Q: The target is an archaeal pentapeptide repeat-containing protein.

Target sequence: MEIEQHGKTYEIKPGADLKGANLERADLKGANLERADLLGADLYFANLKEADLRGADLKEANLLGANLKGAYLEEADLEGANLYGAYLEEADLLGANLKEADLRQANLLEANLEDIMYSAETQYSEGSILDNYIKKKSIKI

Starting nanobody sequence: EVQLVESGGGLVQAGGSLRLSCVASGINISNNALAWYRQPPGNERDWVATILRDYTDYADSVKGRFTVSRDNAKNTLYLQMNSLEPEDTATYYCWDHYHEIWGQGTLVTVSS

Structure prediction before any mutation:
């Protein structure tokens, strides 16, 4: 799969080198990006619905408003990613790294949050699904 | 049936104003990322404006002239277009990013 963004052509495949890529508002629905390097990529309002991002490096990616409904994010590295307002409904985040990520206003309905990593800098809305998950995990200590 | 229906297009003189509406049916748009796009005659569809809750963003060509807003009670997205230029002539479409649904479009013609 190839897409063209801002005069540059990107190859969309497992293990793709997309470091710093400008993919804002790109249509990546169902794309296979398993273990892709998306470090610092701009995915602002991108469509990633049902995309395979298992084990992808998304550190510091801009995912503001991205549609990730039903995406596969198992063991993805989202450290420091901007997920403000992202749609993560039914997304699989098993073992994902959310340290320092911004998940304020994200929709996590029916997302799988088992074994996520998070830190004091991870941002989320009070009363959100992530807030409740973290509170529950703290009680089980 | 899920639909987005635009209205408010028409013929306007340069320097004039129009307000476009996009009414949703069959879905609730109150928390969705919504956008306006436009397709000038003979050209591709271009992004114009985005709204996500209180966050808004605009294409450089329309900043300061266009304002996107919504009324959740009416399930409606708006685009207020001021200081219109002939280059704003296009079919305007609304887009629901979450549901991946386009409206049918409303034609705006700006005469010189």

A: All structures and binding outcomes discussed here are computed predictions, not measurements.

Q: The first step is Y98L, in the binder's CDR3. What happens?

A: It is predicted to be tolerated, and the starting design stays in place. Tyrosine lies against target K69 and Y87, hydrogen-bonds to K69 and E89, and bonds to N67 through its backbone. Leucine keeps only the contact with target Y87, which suggests that the tyrosine's polar contacts bring little net benefit.

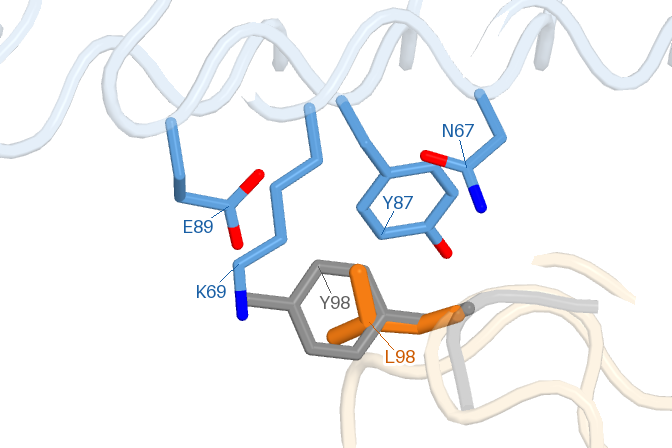
Y98L with target N67, K69, Y87 and E89; close-ups show the old side chain in gray, the new one in orange and target residues in blue. Throughout, dashed lines are the polar contacts of just the one model drawn; the description keeps to bonds found in a majority of the models.

Q: What about D57N, in CDR2?

A: Expected affinity is about the same, so it is not kept. Aspartate hydrogen-bonds to target Y44, whereas asparagine simply rests against it. Binder Y55 trades its contacts with target Y44 for packing on Y84, binder L52 loses target F45, and binder Y98 gains packing against target E89. The hydrogen bonds to target Y44 appear dispensable.

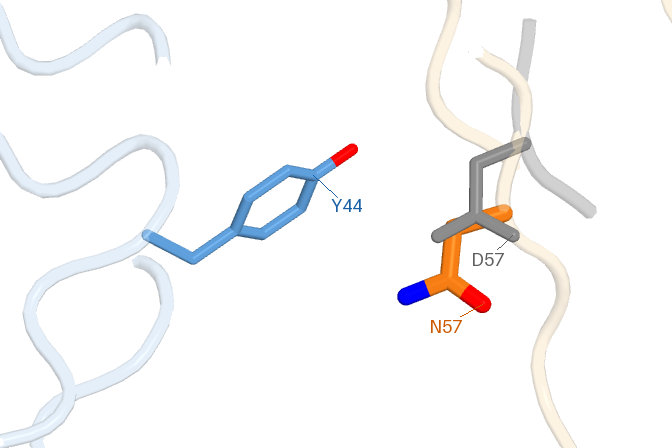
D57N beside target Y44.

Q: And D54E+Y55I, in the same loop?

A: The pair is predicted to be tolerated, without a gain, and is left behind. Binder position 54 has no lasting target contact with either acid. Binder Y55 hydrogen-bonds to target Y44 and packs against Y44, F45 and L64, while isoleucine meets Y84 instead. The bond from binder D57 to target Y44 also goes. One hydrophobic contact may be standing in for the others.

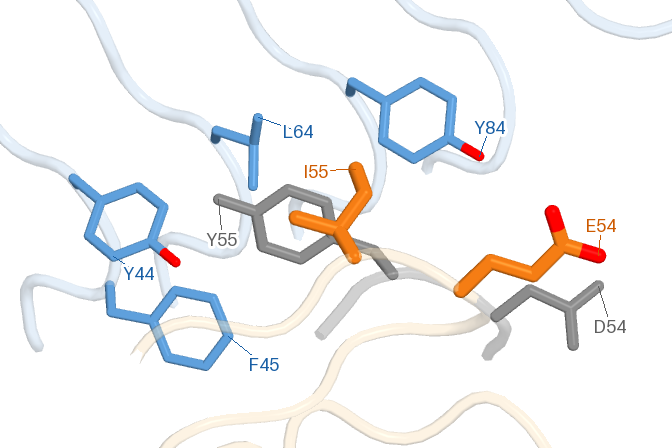
D54E+Y55I with target Y44, F45, L64 and Y84.

Q: What does A33W do in CDR1?

A: It is predicted to be severely damaging and is dropped. Alanine sits against target F45 and Y87, with a backbone hydrogen bond to Y87. With tryptophan, no reliable binding arrangement emerges, so its contacts are unknown. Probably the indole is too large for the space beside those rings.

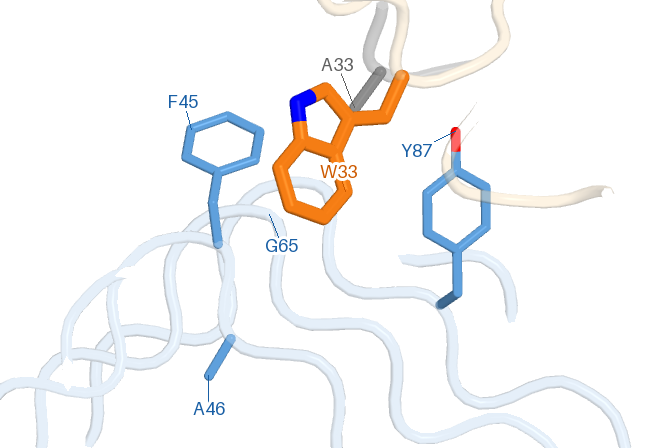
A33W with target F45, A46, G65 and Y87.

Q: And A33Y?

A: This too is expected to reduce affinity sharply, so alanine stays. Again the nanobody cannot be placed with confidence. Two aromatic substitutions with the same result suggest that the spot against target F45 and Y87 needs a small side chain.

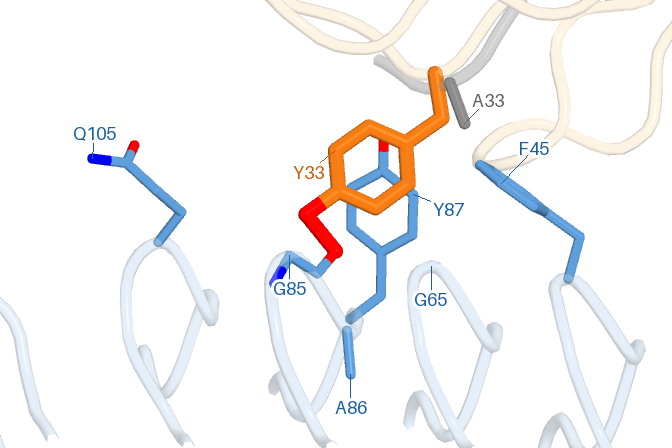
A33Y with target F45, G65, G85, A86, Y87 and Q105.

Q: How does E100W, in CDR3, fare?

A: Little change in affinity is expected, and glutamate is retained. Glutamate forms salt bridges with target K29 and K49 and a hydrogen bond with N47. Tryptophan gives these up and lies against target D27 and N47. Its broad surface may compensate for the lost charge pairing.

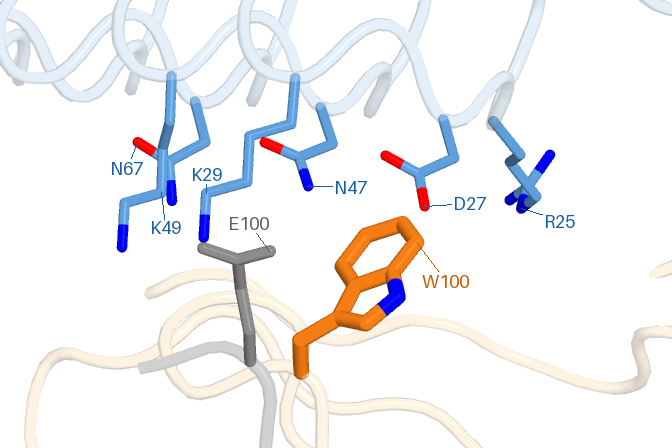
E100W with target R25, D27, K29, N47, K49 and N67.

Q: The next step is R53F, in CDR2. What is the outcome?

A: It is expected to enhance affinity, and this becomes the best design so far. Arginine both packs against target Q105 and hydrogen-bonds to it; phenylalanine keeps just the packing. These contacts alone do not explain the gain, though a rigid, uncharged ring may be cheaper to bury than a flexible, charged chain.

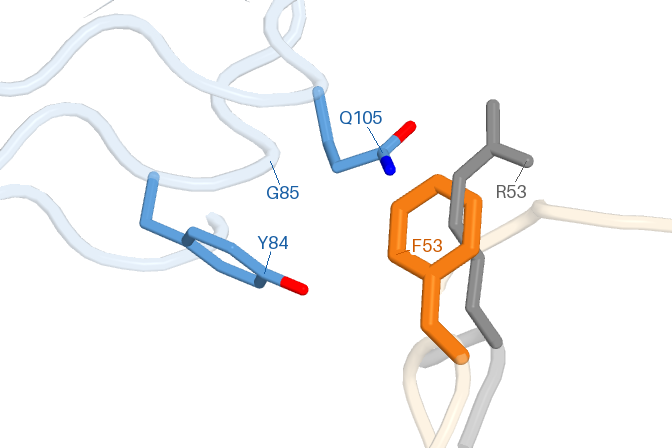
R53F with target Y84, G85 and Q105.

Q: With R53F in place, what does Y98F do?

A: The substitution is predicted to be advantageous and is carried forward. In this background, tyrosine has only its packing against target Y87 and its backbone bond to N67. Phenylalanine preserves both and adds packing against target G65 and N67. Removing the hydroxyl plausibly lets the ring settle closer to this surface.

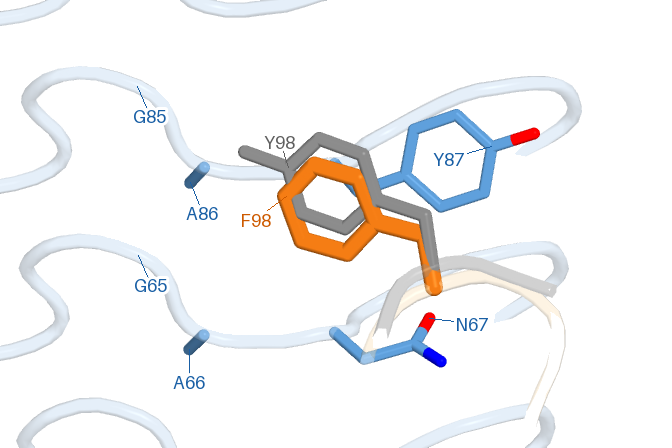
Y98F with target G65, A66, N67, G85, A86 and Y87.

Q: What about E100D?

A: Aspartate is expected to reduce affinity and is not adopted. It only grazes target K29, losing the salt bridges to K29 and K49 and the hydrogen bond to N47. Binder H97 also loses its bond to the backbone of target A46. The shorter acid seems unable to reach the lysines and, unlike tryptophan, offers little packing in exchange.

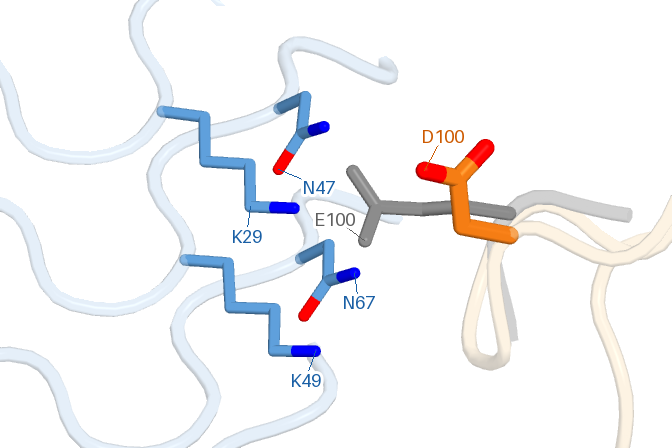
E100D with target K29, N47, K49 and N67.

Q: D57G+H97N changes CDR2 and CDR3 together. What follows?

A: The combination is expected to enhance affinity, and both substitutions join R53F+Y98F in the best design so far. Like histidine, asparagine hydrogen-bonds to the backbone of target F45 and G65, and its own backbone bonds to N67. It loses the bond to target A46 and the packing against F45, N47 and N67.

Glycine gives up aspartate's hydrogen bond to target Y44 and hardly contacts it, while binder Y55 lets go of target Y44 and F45. In return, binder T50 gains a hydrogen bond and packing with target Y44, and binder A33 reaches target G65. Smaller side chains may let the surfaces fit together differently, but neither substitution can be credited alone.

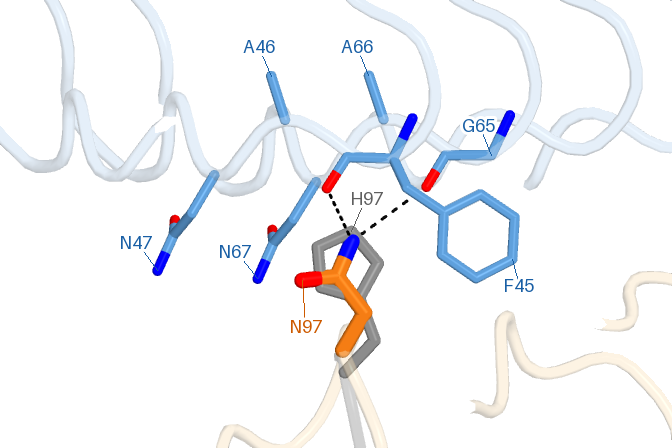
H97N with target F45, A46, N47, G65, A66 and N67.

Q: What is the effect of L34V, in CDR1?

A: It is predicted to be damaging, so leucine remains. Both side chains merely brush target F45, so the contacts do not account for the result. An effect on how the loop is supported is one possibility.

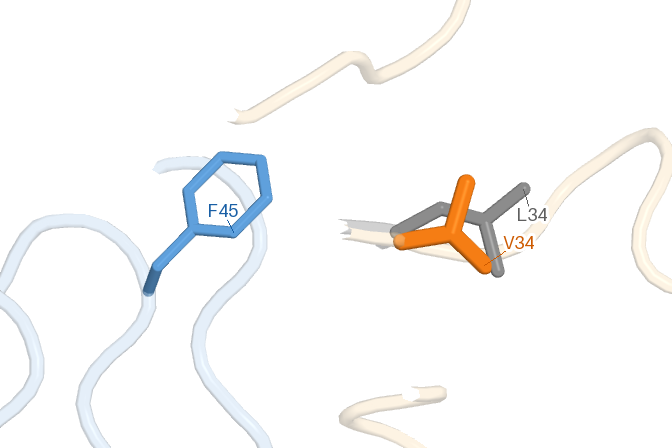
L34V near target F45.

Q: And Y55W, in CDR2?

A: This is expected to reduce affinity and is discarded. Tyrosine now rests against target L64 and Y84. Tryptophan keeps L64 but exchanges Y84 for Y44. In the current arrangement, target Y84 may be the more useful partner, or the larger ring may fit less comfortably.

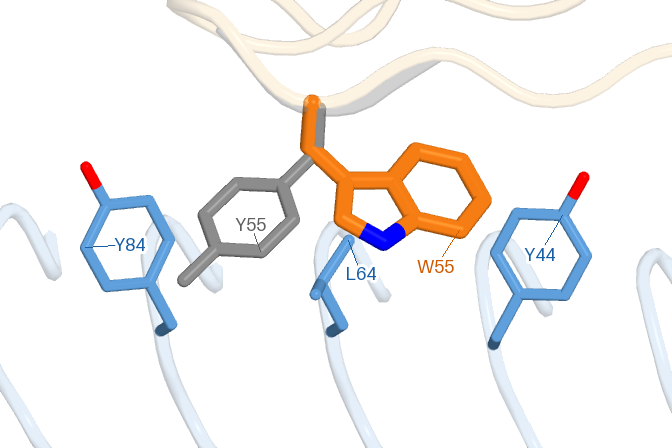
Y55W with target Y44, L64 and Y84.

Q: How about Y55R?

A: Arginine is predicted to be tolerated, though it does not displace tyrosine. It holds on to target Y84, but both it and binder L52 lose target L64, and its positive charge comes close to target R104. Isoleucine also touches target Y84 in the earlier tolerated pair, so that contact may matter more than having a ring here.

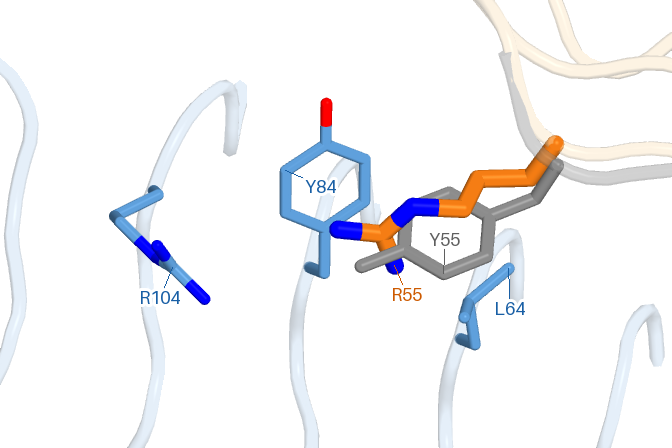
Y55R with target L64, Y84 and R104.

Q: What happens with L34Y+L52E, across CDR1 and CDR2?

A: Together they are predicted to be highly damaging, and neither is kept. Binder L52 normally nestles against target F45, L64 and G85, while binder L34 only skims F45. The variant has no dependable modelled complex. A charge on that nonpolar patch could be responsible, as could extra bulk at binder position 34; this step cannot separate them.

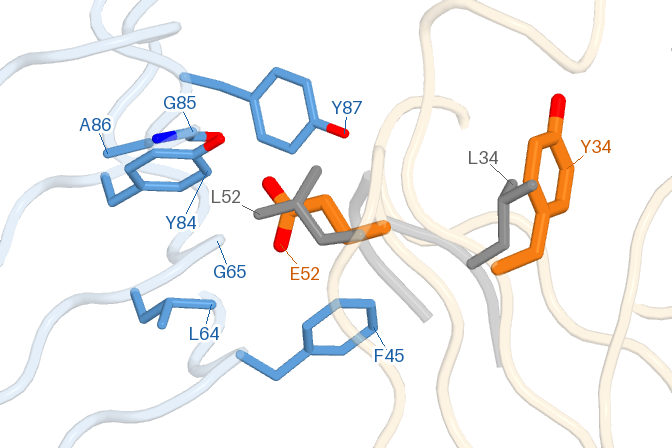
L34Y+L52E with target F45, L64, G65, Y84, G85, A86 and Y87.

Q: F98Y restores the original CDR3 residue at that position. What does it do in this background?

A: The reversal is expected to reduce affinity, so phenylalanine stays. Tyrosine still meets target Y87 and gains a hydrogen bond to the backbone of G85, but loses the packing against G65 and N67 and the backbone bond to N67. Accommodating the hydroxyl may draw the ring away from its closer fit.

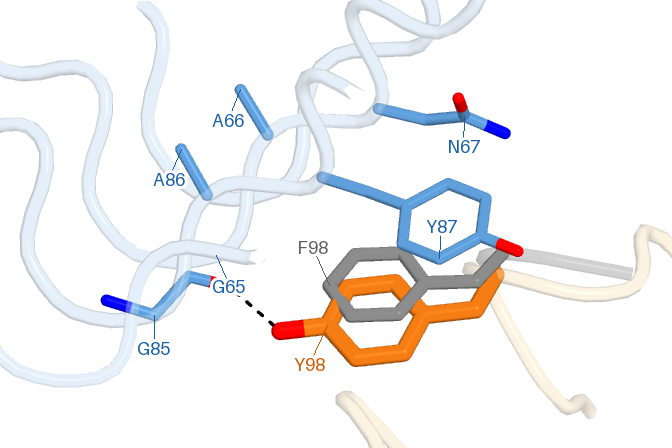
F98Y with target G65, A66, N67, G85, A86 and Y87.

Q: And F98N?

A: Asparagine is predicted to be damaging and is set aside. It retains only target Y87, losing phenylalanine's contacts with G65 and N67, including the backbone bond. A small polar side chain probably cannot cover the same surface.

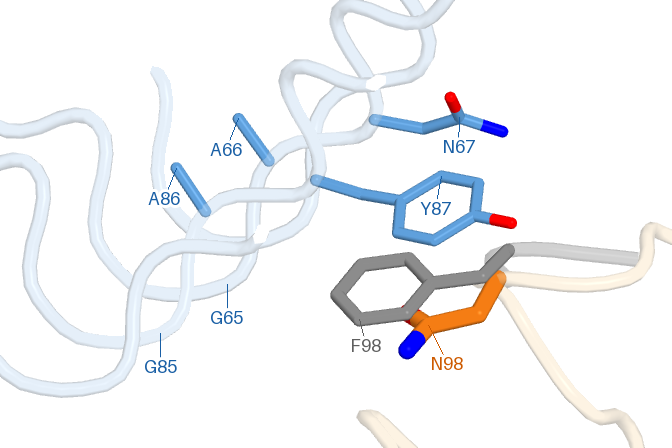
F98N with target G65, A66, N67, G85, A86 and Y87.

Q: Which design is best overall?

A: The one carrying R53F+D57G+H97N+Y98F. Together these substitutions are expected to enhance affinity greatly over the start, and the interface is modelled with confidence.

Final sequence: EVQLVESGGGLVQAGGSLRLSCVASGINISNNALAWYRQPPGNERDWVATILFDYTGYADSVKGRFTVSRDNAKNTLYLQMNSLEPEDTATYYCWDNFHEIWGQGTLVTVSS

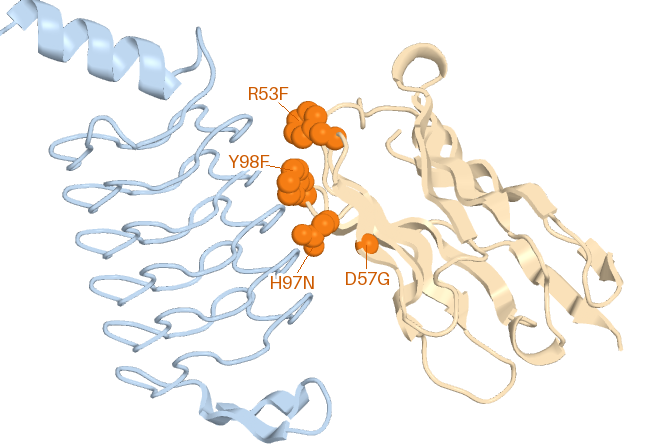
The whole final complex, with the target in pale blue, the binder in pale orange and the side chains that differ from the start as orange spheres.

Q: What does this target want from a binder?

A: The predictions favor close nonpolar packing on the surface formed by target F45, L64, G65, Y84, G85 and Y87. That means a small residue at binder position 33, against target F45 and G65, and phenylalanine at binder position 98, which spans target G65, N67 and Y87 as leucine, tyrosine and asparagine do not. Phenylalanine is also preferred to arginine at binder position 53, where it ends up against target Y84 and Q105. Binder L52 covers target F45, L64 and G85, and binder position 55 is more permissive, with its tolerated replacements touching target Y84.

Polar contacts complete the favored interface. Binder N97, advantageous together with G57, bonds to the target backbone at F45 and G65. Binder position 100 appears to need reach, whether from glutamate pairing with target K29 and K49 or from tryptophan packing nearby. Binder T50 bonds to target Y44 and binder W47 lies against target R25, though neither is varied here.

The predictions disfavor large aromatics at binder position 33, valine at 34, tryptophan at 55, tyrosine or asparagine in place of F98, aspartate at 100, and L34Y+L52E. Across these steps, a good fit seems to count for more than additional hydrogen bonds.